Scientist: The target is PepSY domain-containing protein, from Alphaproteobacteria.
Target sequence: MKRVVLTGVMGVALLSAACEGAVETETPVAQSSDVVEEVTVDDLAEKMVSAVEITDLAAADIPVDIVNLVTIASPGLQIGEAQKKVRDGRTYFDVEGETAEGEEIEFDVLMTENGPEIVEIQRDLAWSEVPEIASQAALEVGDVNPVRVIESKQPDGSIIYELFAEGQPGDPAMEVRVVDGVAEVLAERWPH
Starting binder sequence: GSSEFMSSRERRDRRMLERFKEDLTIELASLRARRAALGGADPRLARIIEFFIRVITKALERLQ

The two are predicted to dock like this:
């Protein structure tokens, strides 16, 4: 994407040789050129920021096929809010809500050529609710007492338990991957 | 509860934004290196590079 932007910019700038004649006719007064260039810089900067965009959506503005998808995945879901996110030419919708049991849950939905697909389901979990195979694997590595746990279900059926230590709210202190009944403490953070 | 902890959505938003800022920072460094290597050899190209240095610098300022 950045190389495409640079190539497009270089192509546009090379085409400005055709604008040399227009500049001659456009600039009877010198001050316009400086103002136009600064406005153009500001415009392009704003457009560049908009290429990576997070847009808050009210529940009513969520595409209906995404609402249907997450509701099928979690019957009784009460949708609270969502965001549309664009990155690397891909569009994601993060849908946050509460399960029928009142637990916070979040769906990460990727728009594909075949329609929306859930690529991650995350919910908060009490440490006591973590499966014993995962919590025992964590305790074998260290003396853990997480103050927050996030369960992250992956498309391949594996589950990542993110364990947060007190005072470290931005990143988990430990992650445990469970796949086919086998738990592994991850040496490096799972790419979410 | 523990309001100092980020939600899963907030963490993904932060990581997406951080990656975008990092990509822009890498691009800016590349343009600056190319500008320096060019010296006075091609004044039109130098102005184009300087223009996009300004654009990316402003984009990074808006993302602060």
All the structures and binding outcomes we discuss are computed by a structure prediction model; no assay has measured any of them. The first round makes two replacements in the binder's second helix, I56->N and L63->Y. Any predicted binding penalty from the pair?

Colleague: Yes, a plain penalty is predicted, so the starting design remains the parent. There, binder I56 packs against target M48 and binder L63 against target V49. The variant gives no pose reliable enough to read new contacts from. Both replacements put a polar group where a greasy side chain met a greasy target residue, which may be the trouble, but the round can't say which one matters more.

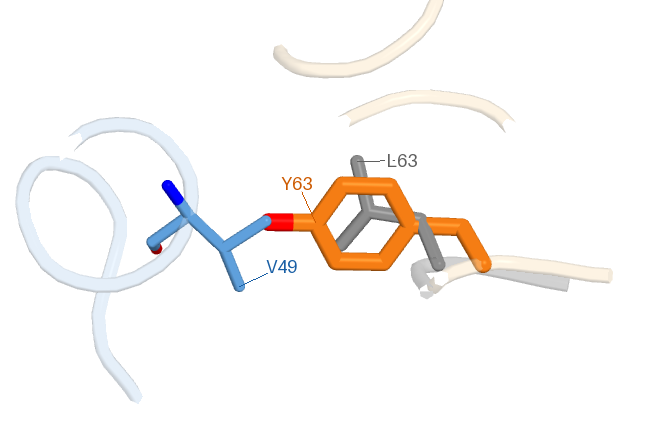
Close-up of L63->Y, with the variant laid onto the earlier design's pose: old side chain gray, new one orange, target V49 blue. In every panel, a dashed line is a polar contact in that particular model; a bond that most other predictions lack is treated as absent in the text.

Scientist: Next is R34->K, late in helix 1. Does it favour binding or disfavour it?

Colleague: Neither, by the prediction, and the parent is unchanged. Binder residue 34 has no lasting contact with the target as arginine or as lysine. The positive charge is kept too, so a flat result is unsurprising. The small differences elsewhere, such as binder R12 no longer packing on target D108, come with no predicted change in binding.

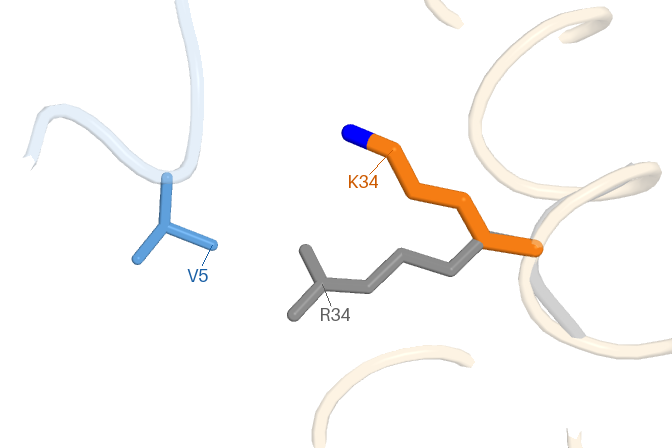
Close-up of R34->K, with the old binder laid onto the new pose and target V5 drawn.

Scientist: Now E4->D, near the start of helix 1. Would that variant be preferred over the parent for engaging the target?

Colleague: No; neither is predicted to bind better, and the parent stays. Binder residue 4 only grazes target P169, before and after. Aspartate keeps the acid and shortens the side chain, a small change at a spot with little contact. Elsewhere, binder R47 and R54 pick up salt bridges with target E37 and E38, while binder M16 stops packing on target K85. The contacts don't show why those gains count for nothing.

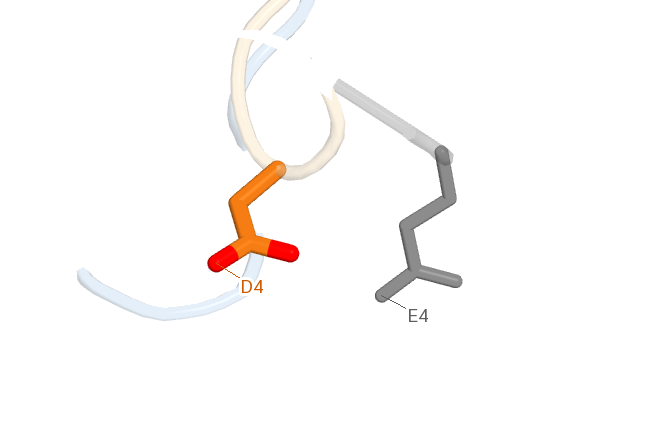
Close-up of E4->D, with the old binder laid onto the new pose; no target residue is close enough to be drawn.

Scientist: The next round has L45->M, early in helix 2. Does it improve binding, or is it a liability?

Colleague: It's predicted to be neutral, so the parent holds. Neither leucine nor methionine makes a steady contact with the target here, and swapping one greasy side chain for another is mild. Binder F52 gains packing on target A18, and binder R14 loses its hydrogen bond to the backbone of target G170.

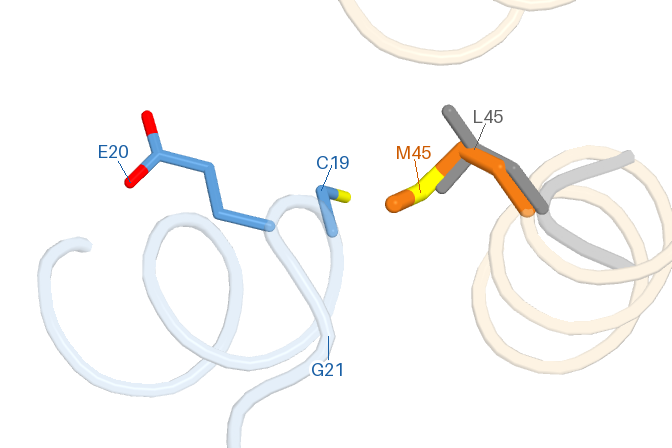
Close-up of L45->M, with the old binder laid onto the new pose and target C19, E20 and G21 drawn.

Scientist: Suppose someone swaps in R11->P, in the first half of helix 1. Would that be an upgrade for binding?

Colleague: More of a wash, according to the prediction, and the parent is kept. Binder R11 has a salt bridge with target E162 and packs on target I150 and F164. Proline can't carry that charge; it packs on F164 and G170 instead, and the pose shifts. Binder R9 and R12 also lose salt bridges, to target E81 and E106. The contacts don't explain why so much loss costs nothing. At least in this parent, the R11 salt bridge doesn't look essential.

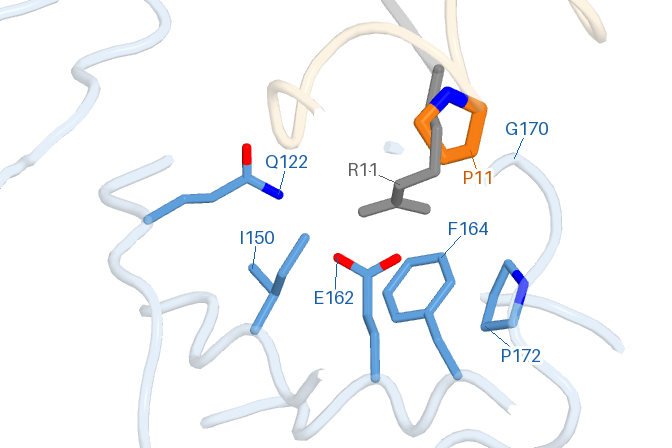
Close-up of R11->P, with target Q122, I150, E162, F164, G170 and P172 drawn.

Scientist: The next round combines three replacements along helix 1: F5->W, R12->K and F20->Y. Any predicted penalty?

Colleague: None; it's a predicted gain, and a plain one. All three carry forward in a new parent.

Binder F5 packed on target V147 and R148, whereas W5 has no steady contact yet. Binder R12 had salt bridges with target D94, E106 and E120 but sat close to target K85, a like charge. K12 keeps E120, adds D108 and is no longer crowded by K85. Binder Y20 still packs on target M48 and V52, as F20 did, and now hydrogen-bonds to the backbone of M48, something phenylalanine's side chain can't do. The pose shifts as well, and the gain can't be assigned to any one of the three.

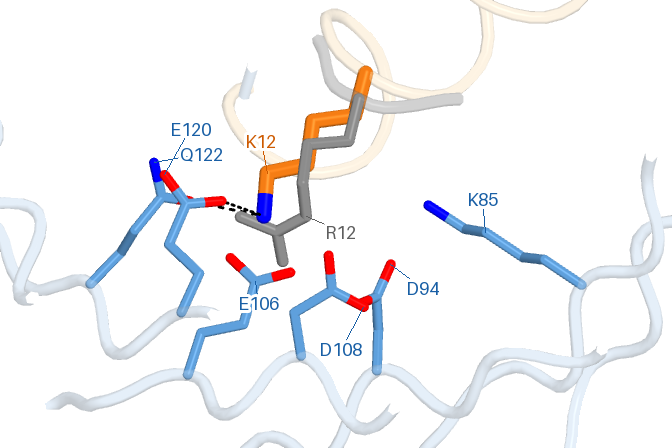
Close-up of R12->K, with target K85, D94, E106, D108, E120 and Q122 drawn.

Scientist: From that parent, W5->R and R9->K, both near the start of helix 1. Do they favour binding or disfavour it?

Colleague: Neither, it's predicted, so W5 and R9 stay. Binder R5 finds a salt bridge with target D124 but lies close to target R148, another positive charge, so attraction and repulsion may offset each other. Binder K9 keeps the salt bridge with target E81 and the packing on Q83, but loses the parent's salt bridge with E96 and packing on D94.

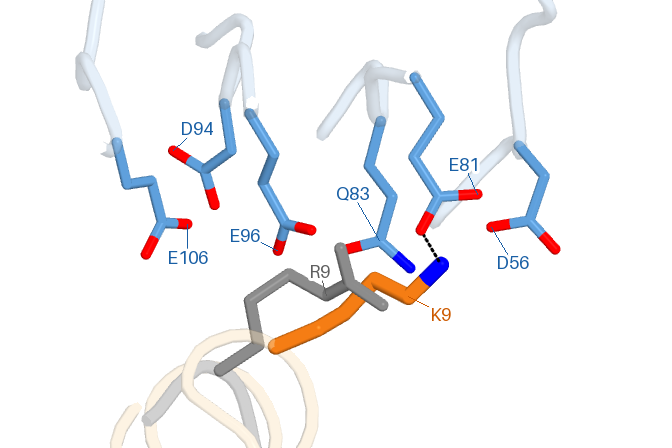
Close-up of R9->K, with target D56, E81, Q83, D94, E96 and E106 drawn.

Scientist: Then E4->P and L17->Y, again in helix 1. Would this variant be preferred over the parent?

Colleague: No; the two are predicted to bind about equally well, and the parent stands. Binder L17 packs on target V52. Y17 keeps that, adds packing on target I54 and hydrogen-bonds to its backbone. Binder P4 merely skims target P169. The contacts look richer at position 17, yet they don't explain the lack of a predicted gain. With two replacements together, one could be hiding the other's effect.

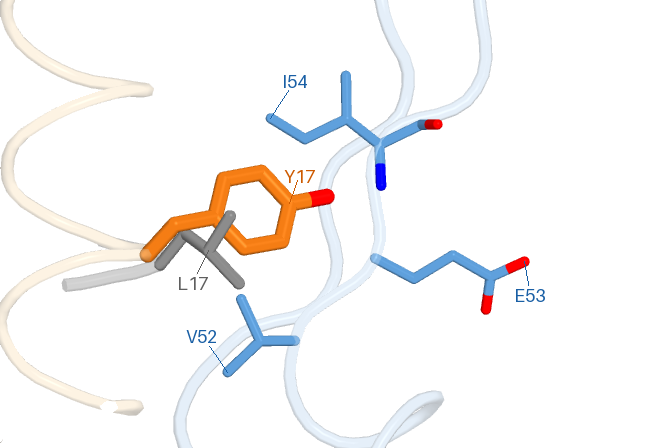
Close-up of L17->Y, with target V52, E53 and I54 drawn.

Scientist: Now S8->A and R34->Y, one near each end of helix 1. Do they improve binding, or are they a liability?

Colleague: Neither; the pair is predicted to be neutral and isn't carried forward. Binder S8 hydrogen-bonds to target Q122. Alanine has no polar group for that and only packs on Q122. At position 34, arginine lightly touched target C19, while tyrosine packs on target V4. A lost hydrogen bond and a new greasy contact may roughly cancel.

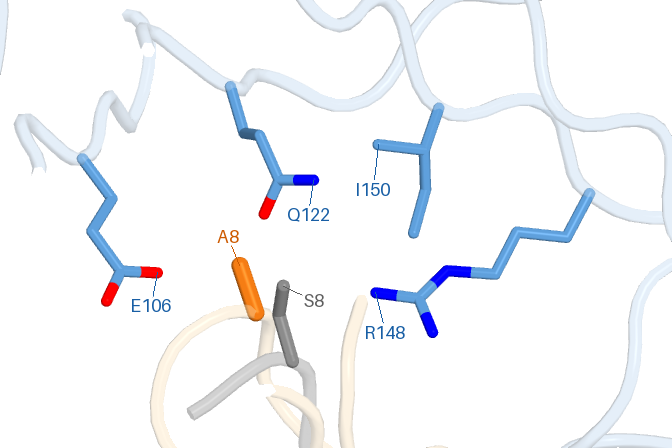
Close-up of S8->A, with target E106, Q122, R148 and I150 drawn.

Scientist: Suppose someone swaps in E27->D, in helix 1, and I48->M, in helix 2. An upgrade?

Colleague: No, another predicted wash, with the parent unchanged. Neither residue has a steady target contact in the parent. In the variant, binder D27 packs on target L6 and binder M48 on target L15 and A18. The pose shifts, and the contacts alone don't say why the added packing brings no predicted benefit.

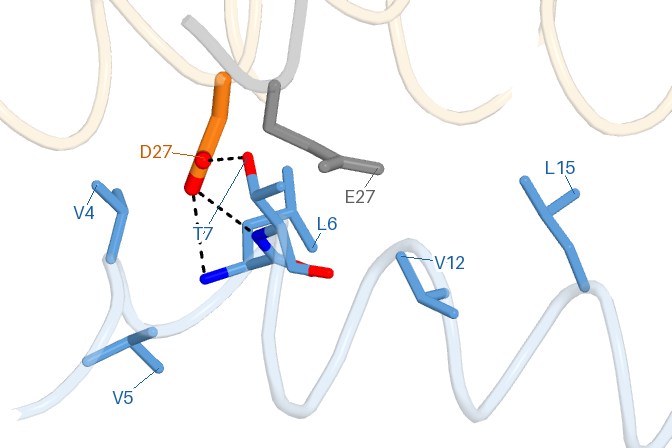
Close-up of E27->D, with target V4, V5, L6, T7, V12 and L15 drawn.

Scientist: The next round has S2->N, in the loop before helix 1, and R44->G, at the start of helix 2. Any predicted penalty?

Colleague: None, and no bonus either, so the parent remains. Binder S2 only brushes target E104, and N2 loses even that. Binder residue 44 has no steady contact either way. Binder S8 also loses its hydrogen bond to target Q122, again without a predicted cost. Replacements this far from firm contacts may simply have little to disturb.

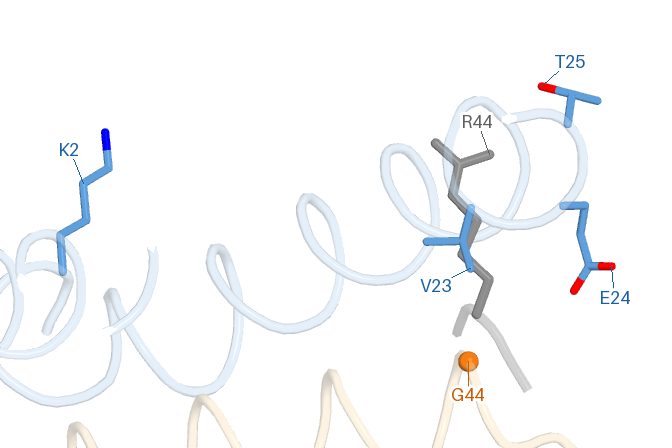
Close-up of R44->G, with target K2, V23, E24 and T25 drawn.

Scientist: Now three together: R11->K and Y20->M in helix 1, with V55->L in helix 2. Do they favour binding or disfavour it?

Colleague: They disfavour it, by a large predicted margin, and none is kept. The parent has binder R11 in a salt bridge with target E162, binder Y20 hydrogen-bonded to the backbone of target M48, and binder V55 packed among target V41, L44, A45 and M48. The variant has no trustworthy pose, so its contacts can't be compared. Methionine can't replace tyrosine's hydrogen bond, which may contribute, but the three can't be separated.

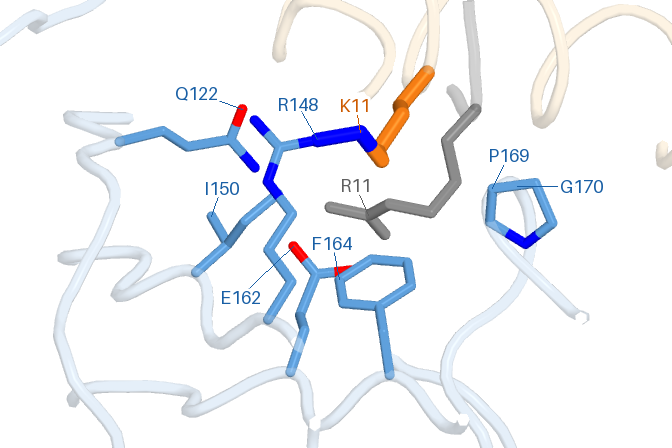
Close-up of R11->K, with target Q122, R148, I150, E162, F164, P169 and G170 drawn.

Scientist: Next, two neighbours in helix 1, S7->A and S8->R. Would this variant be preferred over the parent?

Colleague: Yes, it's predicted to bind far better, and both replacements enter the new parent.

Binder S8 had just a hydrogen bond to target Q122. R8 keeps it, adds a salt bridge with target E162 and packs on target I150 and F164. Binder A7 packs on target P169, where S7 only brushed R148. The pose shifts, with binder W5 now packing on target Q122 and binder S2 hydrogen-bonding to target E104. Arginine's charge and length plausibly suit this acidic patch, though the pair was tried together, so S7->A may share the credit.

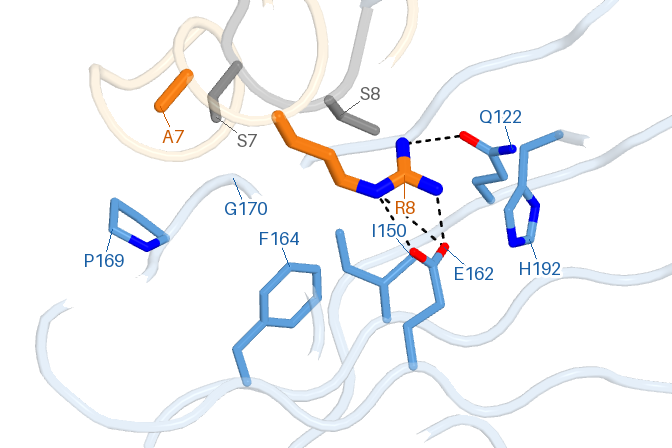
Close-up of S8->R and S7->A, with target Q122, I150, E162, F164, P169, G170 and H192 drawn.

Scientist: With that parent, W5->T in helix 1, plus I56->W and R62->H in helix 2. Do they improve binding, or are they a liability?

Colleague: They're a liability, and a large one by prediction, so the parent stays. Binder W5 is now well buried: it hydrogen-bonds to target E104 and D124 and packs on E104, E106, Q122, R123, R148 and I150. T5 scarcely reaches E96 and E104, probably because it is too small to fill that space. Binder W56 still packs on target M48. Binder H62 keeps its packing on target V49 but loses R62's salt bridge with D42 and hydrogen bond to that residue's backbone. The round doesn't divide the blame.

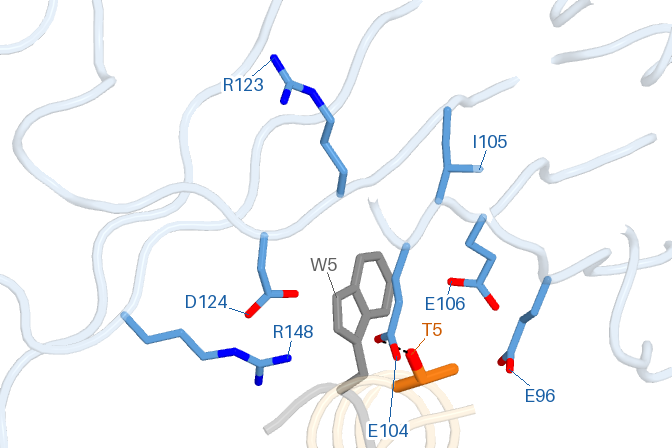
Close-up of W5->T, with target E96, E104, I105, E106, R123, D124 and R148 drawn.

Scientist: Suppose someone swaps in M6->L and E27->K in helix 1, and R44->K in helix 2. An upgrade?

Colleague: No, a wash by the prediction, and the parent is untouched. Binder M6 and E27 make only glancing contacts, M6 with target E81 and E27 with target T7, M10, G11 and L14. Their replacements make no steady ones, and position 44 has none before or after. With so little contact at stake, a flat result seems reasonable.

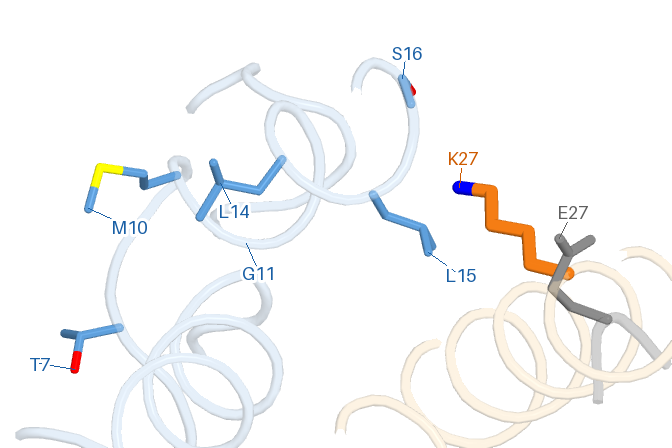
Close-up of E27->K, with target T7, M10, G11, L14, L15 and S16 drawn.

Scientist: Then M16->R, in the middle of helix 1, with R44->Q in helix 2. Any predicted penalty?

Colleague: Yes, a large one, so M16 and R44 remain. Binder M16 packs on target I54 and R87. R16 gains salt bridges with target D94 and D108, but it sits near target K85 and R87, and repulsion there may outweigh them. It also gives up the packing on I54. Binder W5 loses its packing on target R148 and I150. Position 44 touches nothing in either design, which points towards M16->R without proving it.

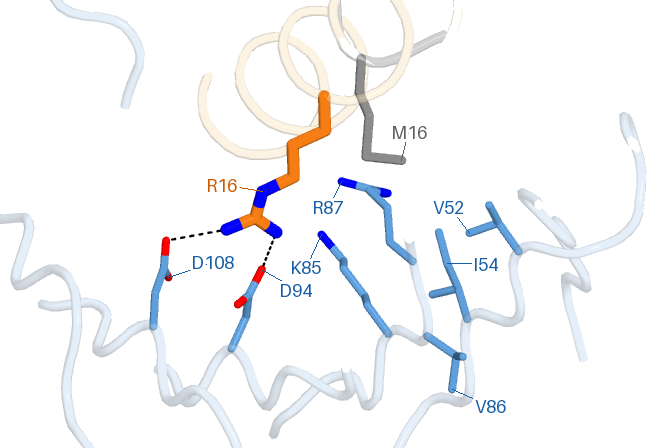
Close-up of M16->R, with target V52, I54, K85, V86, R87, D94 and D108 drawn.

Scientist: Now W5->F and R8->S, both in helix 1. Do they favour binding or disfavour it?

Colleague: They disfavour it, again by a large predicted margin, and the parent holds. Binder F5 packs only on target E96, with W5's hydrogen bonds to E104 and D124 gone. Binder S8 just skims target R148, without R8's salt bridge to E162 or hydrogen bond to Q122. Phenylalanine is aromatic but has no polar group, so it can't replace those hydrogen bonds. How the loss splits between the two positions stays open.

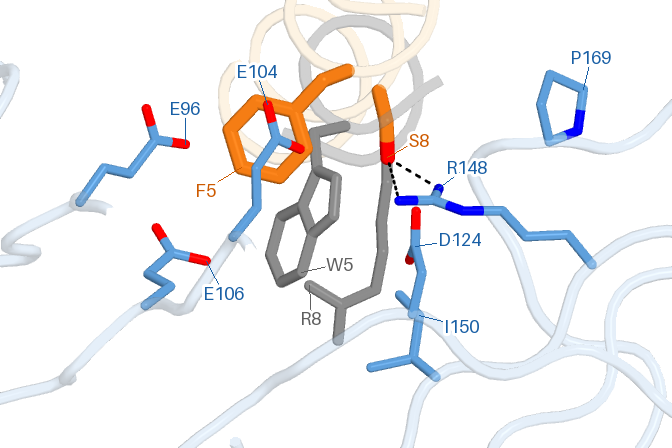
Close-up of W5->F and R8->S, with target E96, E104, E106, D124, R148, I150 and P169 drawn.

Scientist: And D13->N, alone, in helix 1. Would this variant be preferred over the parent?

Colleague: Yes, it's predicted to bind better, by a plain margin, and it becomes the parent. Binder D13 packs on target I54, hydrogen-bonds to target Q83 and has a salt bridge with target K85. N13 keeps the first two and swaps the salt bridge for a hydrogen bond to K85. Binder K12 also gains a salt bridge with target D94. Removing a negative charge near the target's acids may help. As a lone replacement, this one earns the credit itself.

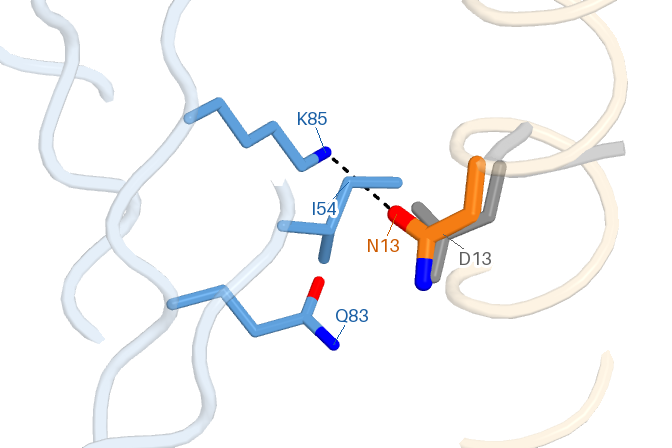
Close-up of D13->N, with target I54, Q83 and K85 drawn.

Scientist: So which design finishes as the overall best?

Colleague: That last one, predicted to bind far better than the start. It carries F5->W, S7->A, S8->R, R12->K, D13->N and F20->Y.
Final binder sequence: GSSEWMARRERKNRRMLERYKEDLTIELASLRARRAALGGADPRLARIIEFFIRVITKALERLQ

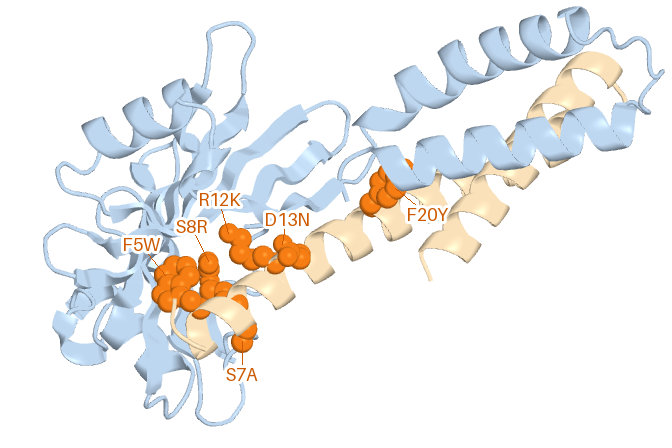
The whole final complex, target pale blue and binder pale orange, with the side chains that differ from the start as orange spheres.

Scientist: What does this target want from a binder, then?

Colleague: The predictions favor a first helix that matches the target's mixed, largely acidic strands. Position 5 wants a large aromatic that can also hydrogen-bond: once W5 is buried, both rounds that replace it fare far worse, though always with other replacements. Position 8 suits a long positive side chain reaching target E162 and Q122. Positive residues at 9, 11 and 12 also meet target acids, but K9 and P11 cost nothing in their rounds, so those contacts look adjustable. Position 13 favors a neutral polar side chain over an acid. Position 16 seems to want a greasy one, since a positive charge there lies near target K85 and R87. Tyrosine at 20 fits target M48 and V52, with its own share of the gain unproven.

On the second helix, F51, V55, I56, A59 and L63 offer greasy packing to target residues from V41 to V49, while R54, K58 and R62 pair with target E37, E38, D42 and E46. The predictions advise against polar replacements at 56 and 63 together, and suggest caution at 55 and 62, which changed only in losing combinations. Positions 34, 44 and 45 touch little and look tolerant, so they're poor places to seek a large gain.